User: How can a small protein cover a patch of aromatic side chains while also suiting the charged and polar groups around it? The target is a Flavobacteriales cAMP-binding domain, of the kind found in CRP or the regulatory subunits of cAMP-dependent protein kinases.

Target: MQTLNFLNSPLITHNFSNEEKEHISTYFTFEKHPKKATLLHGGKICKNLYFVNKGCLHLYFIDQNGTQRTTQFALENWWLTDFLNFPLQTTTEFYIDTVERSEVLRITTDQYNQLLSDHPHLEPYFRKTFEIGYGAALQRIKYMQSYTKEEMYLYFAEAFPHFVNRVPQYLLASFLGLTPEYLSELKKKNIS

Starting minibinder, 63 residues: MKELIEEIYKLSSEGEDSERLREKIRELKKGKKETVTKLYFAYLFLGGNPDLVYIIQEVLKER

Structure prediction before any mutation:
Amino acid sequence: MQTLNFLNSPLITHNFSNEEKEHISTYFTFEKHPKKATLLHGGKICKNLYFVNKGCLHLYFIDQNGTQRTTQFALENWWLTDFLNFPLQTTTEFYIDTVERSEVLRITTDQYNQLLSDHPHLEPYFRKTFEIGYGAALQRIKYMQSYTKEEMYLYFAEAFPHFVNRVPQYLLASFLGLTPEYLSELKKKNIS
Amino acid sequence: MKELIEEIYKLSSEGEDSERLREKIRELKKGKKETVTKLYFAYLFLGGNPDLVYIIQEVLKER
Repeated sequence: MQTLNFLNSPLITHNFSNEEKEHISTYFTFEKHPKKATLLHGGKICKNLYFVNKGCLHLYFIDQNGTQRTTQFALENWWLTDFLNFPLQTTTEFYIDTVERSEVLRITTDQYNQLLSDHPHLEPYFRKTFEIGYGAALQRIKYMQSYTKEEMYLYFAEAFPHFVNRVPQYLLASFLGLTPEYLSELKKKNIS
Repeated sequence: MKELIEEIYKLSSEGEDSERLREKIRELKKGKKETVTKLYFAYLFLGGNPDLVYIIQEVLKER
């Protein structure tokens, strides 16, 4: 059975026994997905929460012109869903696709609620993790309103170059609000 | 400095021992604290490892 990597988080202060870890694992489904697989489909009920064991996911919507707009990536150890609709099991506007071949843990809303009822020492971990996620969304809004697109690219190329080189350029461009052509120009200028 | 950022990325992706990750972030902080702050916000924005975000917060609070 695949390891529950999130149980190694420093945000978890409770010492779970091996028996407890095995019981926790029964709430999750391990899945392997190829590149460009859709895990959440707009217009459908949002009832799954994903954890990235390996790979990369992205959350996006389709705008009025039919253009995919990436709002968030999720690399290893990140949780991803439509957090407004997941708890309520209501219809989402968002999509989640794999950016590359990925391995995920999936849990439904009902399984998630049962997990926390049966293993309440996990409550602080999920609370803190989702607080970080919410903070990330607010910081993204602030950053996008504070910097030019070029400044944002240069910031990420310096601070997180592996990500900039890992993700397909058209998705990075979508996330930054650039055209792929302009992003290519920025990369050429920054190489030297 | 780039080597250290690469090591932090690898440790974060692999779900390695949090203490090794703290040590690398402390090393980065000694070199250039501004770089740690940039790393923190980059991971926060890009949906990187929330454990890393937490560890960076802890290290930045140290004397």

Model: The binder sets Ala42, Phe45 and Leu46 of its third helix against the target's aromatic patch around Phe156 and Phe160. Its first helix meets the target's polar Asn77, His162 and Arg166, while its second and fourth touch target Pro10. All structures and binding changes here are computed, not measured.

User: What's the binding outcome of Ser13Arg?

Model: A predicted improvement. In the first helix, serine only grazes target Glu76 and Asn77. Arginine lies along Glu76, forms a salt bridge with it and makes a backbone hydrogen bond with Asn77. Its reach and charge seem to outweigh repulsion from target Arg166. This becomes the working design.

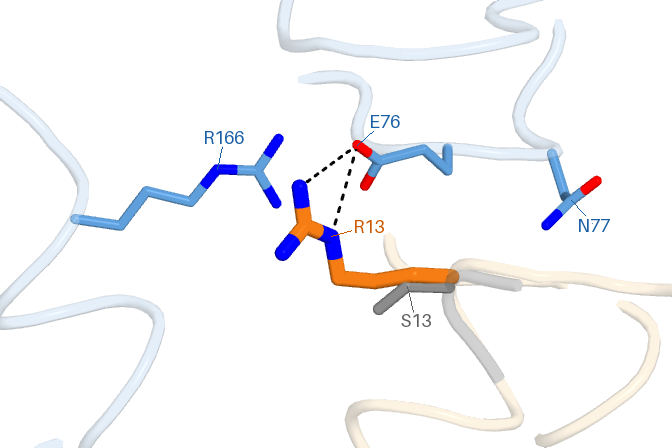
Ser13Arg, with the old side chain gray, the new one orange, and target Glu76, Asn77 and Arg166 blue. Dashes in these pictures mark polar contacts in a single prediction; the text goes by what most predictions agree on, which may be fewer bonds.

User: Suppose Ser18Asp, Leu44Ser and Leu46Lys are present. Is this a poorer binder?

Model: Yes, a far poorer one in the prediction. Originally, Ser18 touches target Pro10, Leu44 meets target Ala136 and Gln139, and Leu46 sits among the target's phenylalanines. The variant has no reliable bound structure. Burying a lysine is plausibly costly, but no mutation can be singled out.

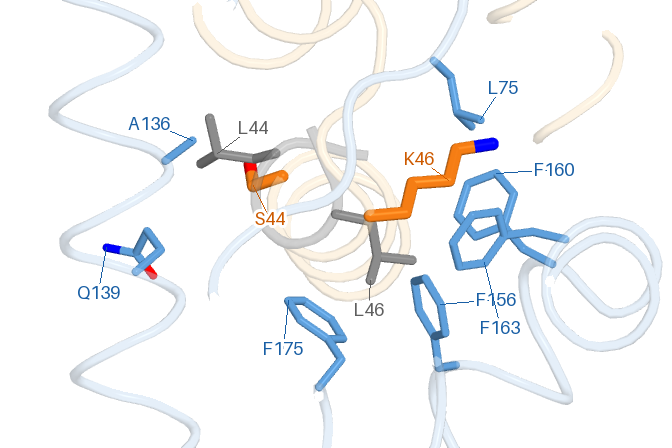
Leu46Lys and Leu44Ser, with target Ala136, Gln139, Phe156 and Phe160.

User: Does Arg13Lys improve binding, or is it a liability?

Model: Neither; it's predicted to be neutral. Lysine still touches target Glu76 and hydrogen-bonds with Asn77, but lacks the salt bridge, which therefore seems dispensable. Arginine stays.

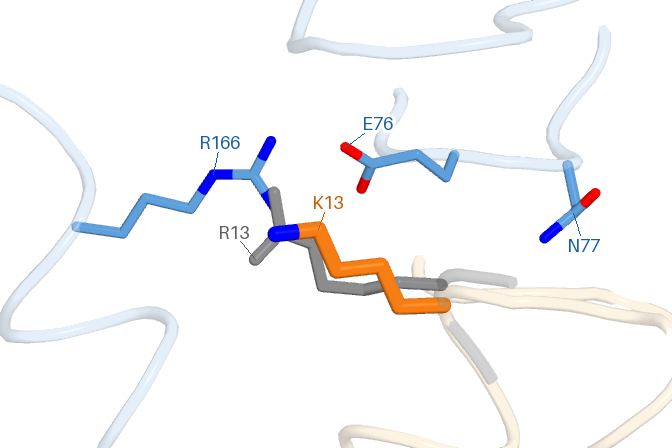
Arg13Lys, with target Glu76, Asn77 and Arg166.

User: Judge the Leu46Arg variant: does binding drop?

Model: Yes, predicted binding drops. Like leucine, arginine sits among target Phe156, Phe160, Phe163 and Phe175, which probably compensate its charge poorly for lost water. Binder Gly47 also trades its backbone hydrogen bond with target Leu75 for one with Trp78.

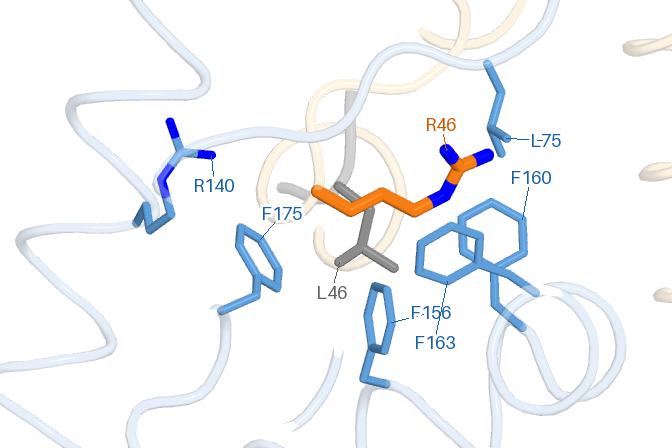
Leu46Arg, with target Leu75, Phe156, Phe160, Phe163 and Phe175.

User: Is the interaction likely to be reinforced by Glu6Arg with Leu46Val?

Model: Yes, the prediction has it reinforced. Valine keeps the phenylalanine contacts and adds a main-chain hydrogen bond with target Phe73, perhaps because its shape lets the backbone approach. Arg6 touches target His162 without glutamate's hydrogen bond. The credit can't be divided, and both join the working design.

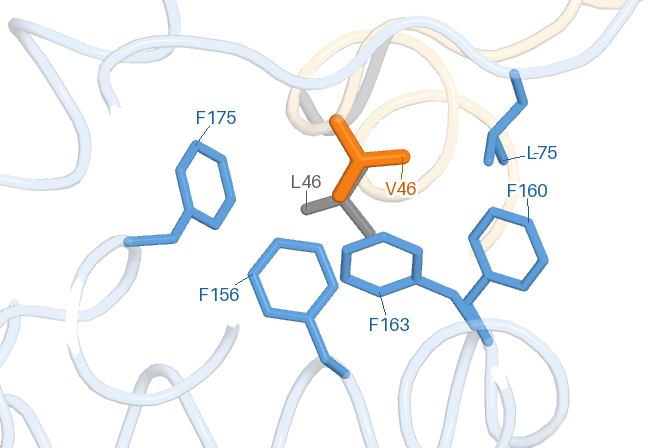
Leu46Val, with target Phe156, Phe160, Phe163 and Phe175.

User: What's the outcome of Ile5Leu, Arg13Trp and Val46Leu together?

Model: A large predicted reduction. Tryptophan gives up the charge pairing with target Glu76, and the binder's main-chain hydrogen bonds with target Phe73 and Leu75 disappear. Binder position 5 remains peripheral. Either kind of loss could contribute.

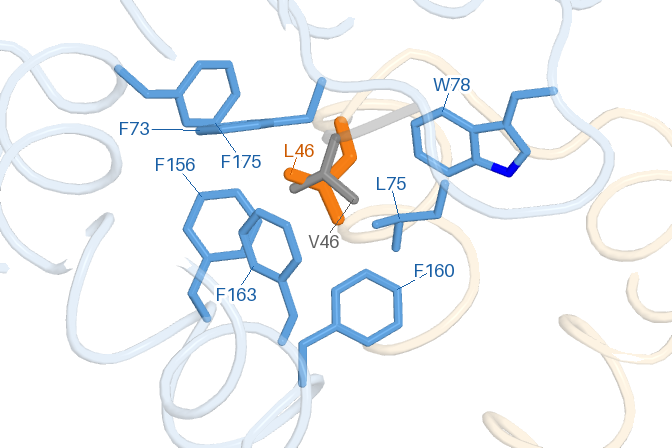
Val46Leu, with target Phe73, Leu75, Phe156 and Phe160.

User: Suppose the binder carries Phe41Met, Ala42Leu and Asp51Ile. Does it bind less well?

Model: Yes, it's expected to bind far less well. Beforehand, Phe41 touches target Gln139 and Tyr143, Ala42 touches target Phe156 and Phe160, and Asp51 in the fourth helix hydrogen-bonds to target Ser9. The variant can't be placed with confidence, so crowding or a lost hydrogen bond are only guesses.

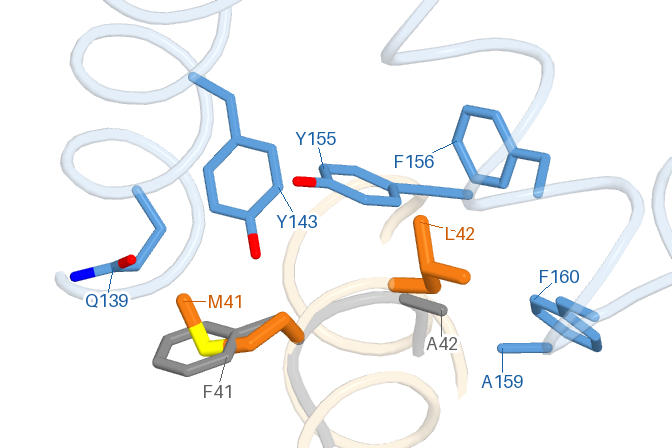
Ala42Leu and Phe41Met, with target Gln139, Tyr143, Phe156 and Phe160.

User: Does combining Tyr9His, Leu44Met and Pro50Lys help, or is it a liability?

Model: It's a predicted liability. Histidine swaps tyrosine's hydrogen bond to target Arg166 for one to the target's Ala159 backbone. Methionine keeps leucine's partners. Lysine, starting the fourth helix, adds target Leu11 and Tyr125 to proline's contacts but brings charge into largely nonpolar surroundings. The new contacts apparently don't repay the costs.

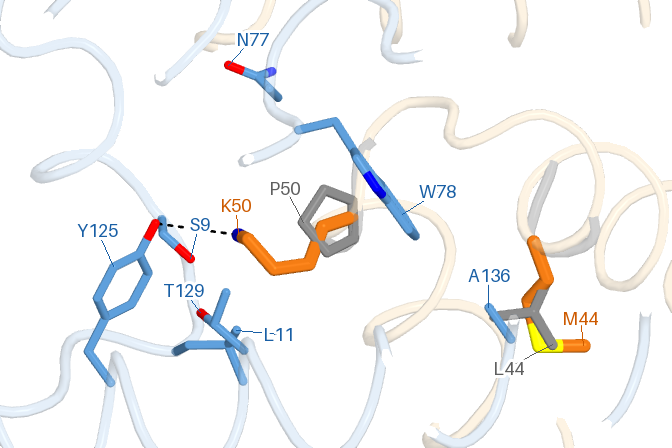
Pro50Lys and Leu44Met, with target Leu11, Trp78, Tyr125 and Ala136.

User: Judge Ile5Met with Tyr54Leu: does binding drop?

Model: No, computed binding holds steady. Methionine reaches target Ala159, and leucine covers target Pro10 and Leu11 as tyrosine does, suggesting that the ring is unnecessary. Neither is kept.

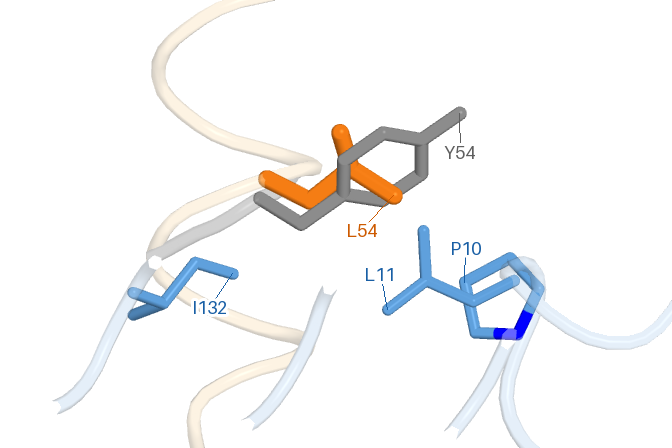
Tyr54Leu, with target Pro10, Leu11 and Ile132.

User: Is Phe45Val likely to reinforce the interaction?

Model: No, it's predicted to leave it as is. Valine loses phenylalanine's reach to target Tyr143, Met144, Met152 and Phe175, but keeps Arg140 and Phe156 and adds Gln139. The ring's extra contacts seem to bring little net benefit. The working design is unchanged.

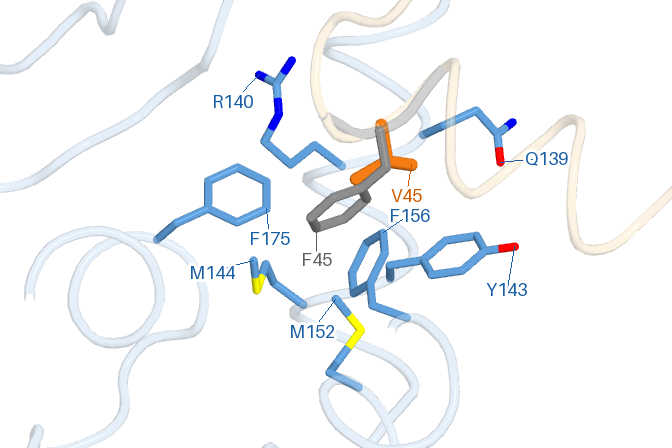
Phe45Val, with target Arg140, Tyr143, Met144 and Phe156.

User: What's the binding outcome of Phe41Met alone?

Model: No meaningful predicted shift. Methionine stays against target Gln139 and exchanges Tyr143 for Tyr155. It isn't adopted, but it suggests that the earlier triple variant's drop involves Ala42Leu or Asp51Ile.

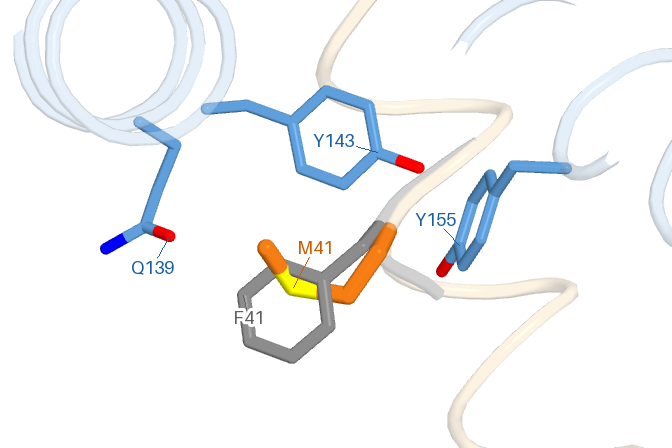
Phe41Met, with target Gln139, Tyr143 and Tyr155.

User: Suppose Ser18Pro is present. Is the binder poorer?

Model: No, it's modelled as a better one. Both residues touch target Pro10, so the contacts don't explain the gain. Proline may steady the start of the second helix. It enters the working design.

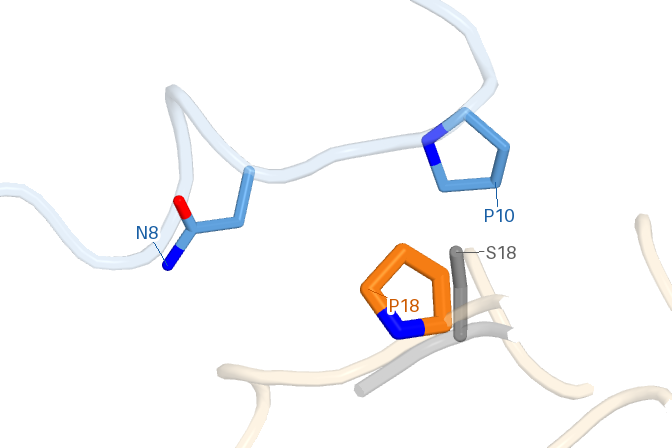
Ser18Pro, with target Asn8 and Pro10.

User: Does Glu14His with Ala42Leu improve binding, or is it a liability?

Model: It's a large predicted liability. Binder position 14 keeps its backbone hydrogen bond with target Asn5. Leucine spreads beyond alanine's contacts onto target Tyr155 and Ala159, while binder Lys38 loses its hydrogen bond with Tyr155 and binder Leu44 leaves target Gln139. The added bulk may wedge the third helix away, though Ala42Leu hasn't appeared alone.

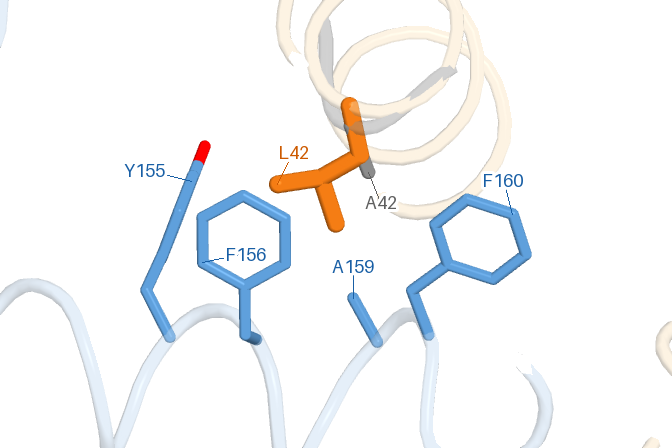
Ala42Leu, with target Tyr155, Phe156, Ala159 and Phe160.

User: Judge the variant with Glu16Lys, Pro18Tyr and Phe45Ile: does binding drop?

Model: No, predicted binding climbs. Tyrosine touches target Asn8 as well as Pro10, and binder Gly15 gains a backbone hydrogen bond with Asn8. Isoleucine retains target Arg140, Tyr143 and Phe156, trading Met152 for Gln139. Binder loop position 16 still only brushes the target. All three carry forward, their separate contributions unknown.

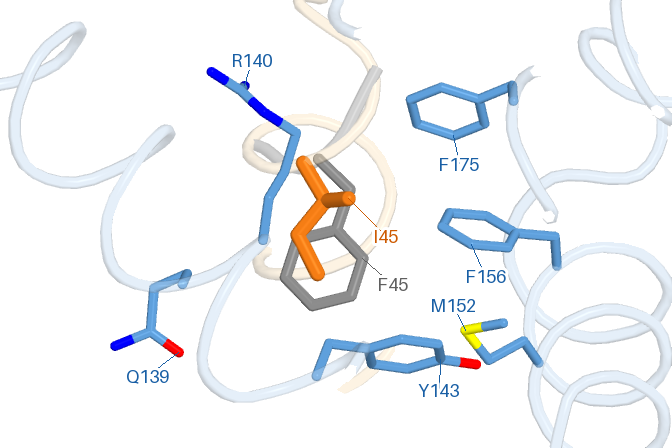
Phe45Ile, with target Gln139, Arg140, Tyr143 and Phe156.

User: Is the interaction likely to be reinforced by Val46Ile?

Model: No, it's expected to stay much the same. Isoleucine also sits among the target's phenylalanines and preserves the main-chain hydrogen bond with target Phe73. Both side chains branch next to the backbone, which may suit this spot. Valine stays.

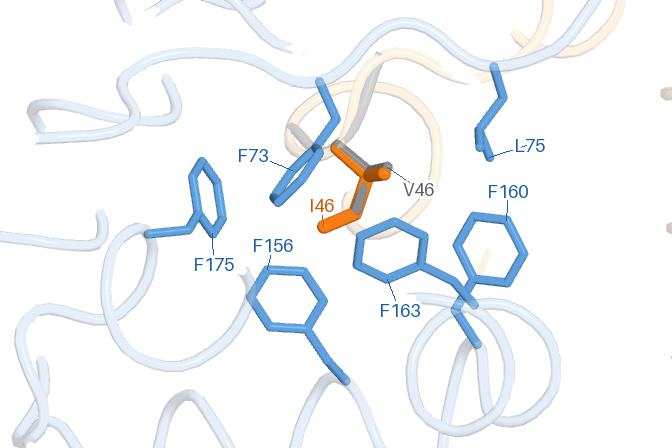
Val46Ile, with target Phe73, Phe156, Phe160 and Phe175.

User: What's the outcome of Arg13Lys with Glu14Pro?

Model: A large computed reduction. Lysine makes no lasting contact, proline touches target Asn5 without the former backbone hydrogen bond, and hydrogen bonds with target Asn8, Asn77 and Arg166 vanish. Since Arg13Lys alone is neutral in an earlier design, proline is the likelier cause, perhaps distorting the first helix's end.

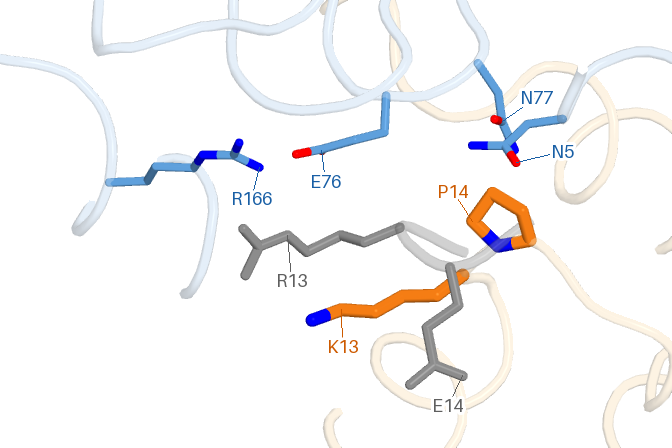
Glu14Pro and Arg13Lys, with target Asn5, Glu76, Asn77 and Arg166.

User: Suppose Tyr43Gln and Leu44Tyr are present. Is this a poorer binder?

Model: Yes, predicted to be far poorer. Glutamine still touches target Phe160. The new tyrosine extends past leucine's contacts to target Ile132 and Gly135, while binder Val46 loses its hydrogen bond with target Phe73 and its contact with Leu75. The bulk may shift the helix, though losing the Tyr43 ring could also matter.

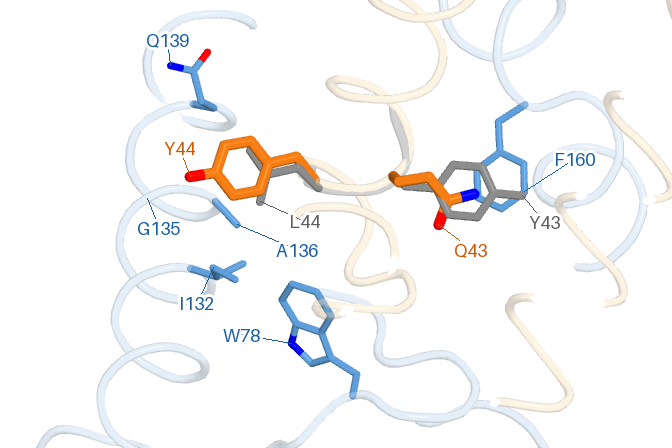
Leu44Tyr and Tyr43Gln, with target Ile132, Gly135, Ala136 and Phe160.

User: Which design comes out best, and what does this target want?

Model: The best carries Glu6Arg, Ser13Arg, Glu16Lys, Ser18Tyr, Phe45Ile and Leu46Val. It is predicted to bind far better than the start, with a confidently modelled interface.

Final sequence: MKELIREIYKLSREGKDYERLREKIRELKKGKKETVTKLYFAYLIVGGNPDLVYIIQEVLKER

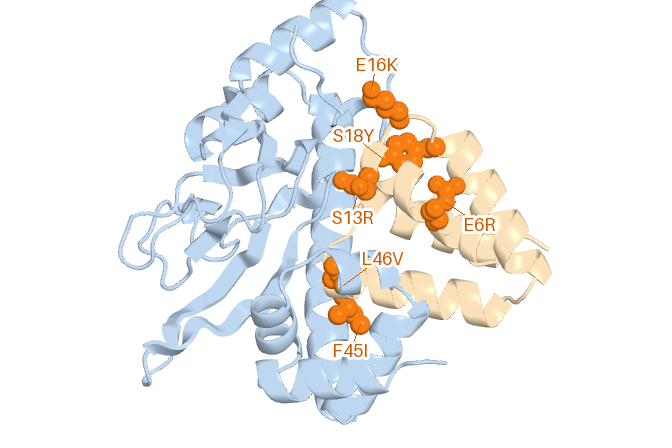
The final complex, with the target pale blue, the binder pale orange and the mutated side chains as orange spheres.

The predictions favor a compact, nonpolar third helix against the target's phenylalanines: alanine at binder position 42, valine or isoleucine at 46, and a hydrophobic residue at 45 that needn't be aromatic. In the best design, the backbone at 46 and 47 hydrogen-bonds with target Phe73 and Leu75.

Around that core, they favor a long, positive side chain at binder position 13 beside target Glu76, and proline at 18 or, alongside its companion mutations, tyrosine. Methionine at 41 and leucine at 54 appear tolerated.

They argue against positive charge at binder position 46. With less certainty, since these mutations come in combinations, they also disfavor added bulk at 42 or 44, lysine at 50 and proline at 14.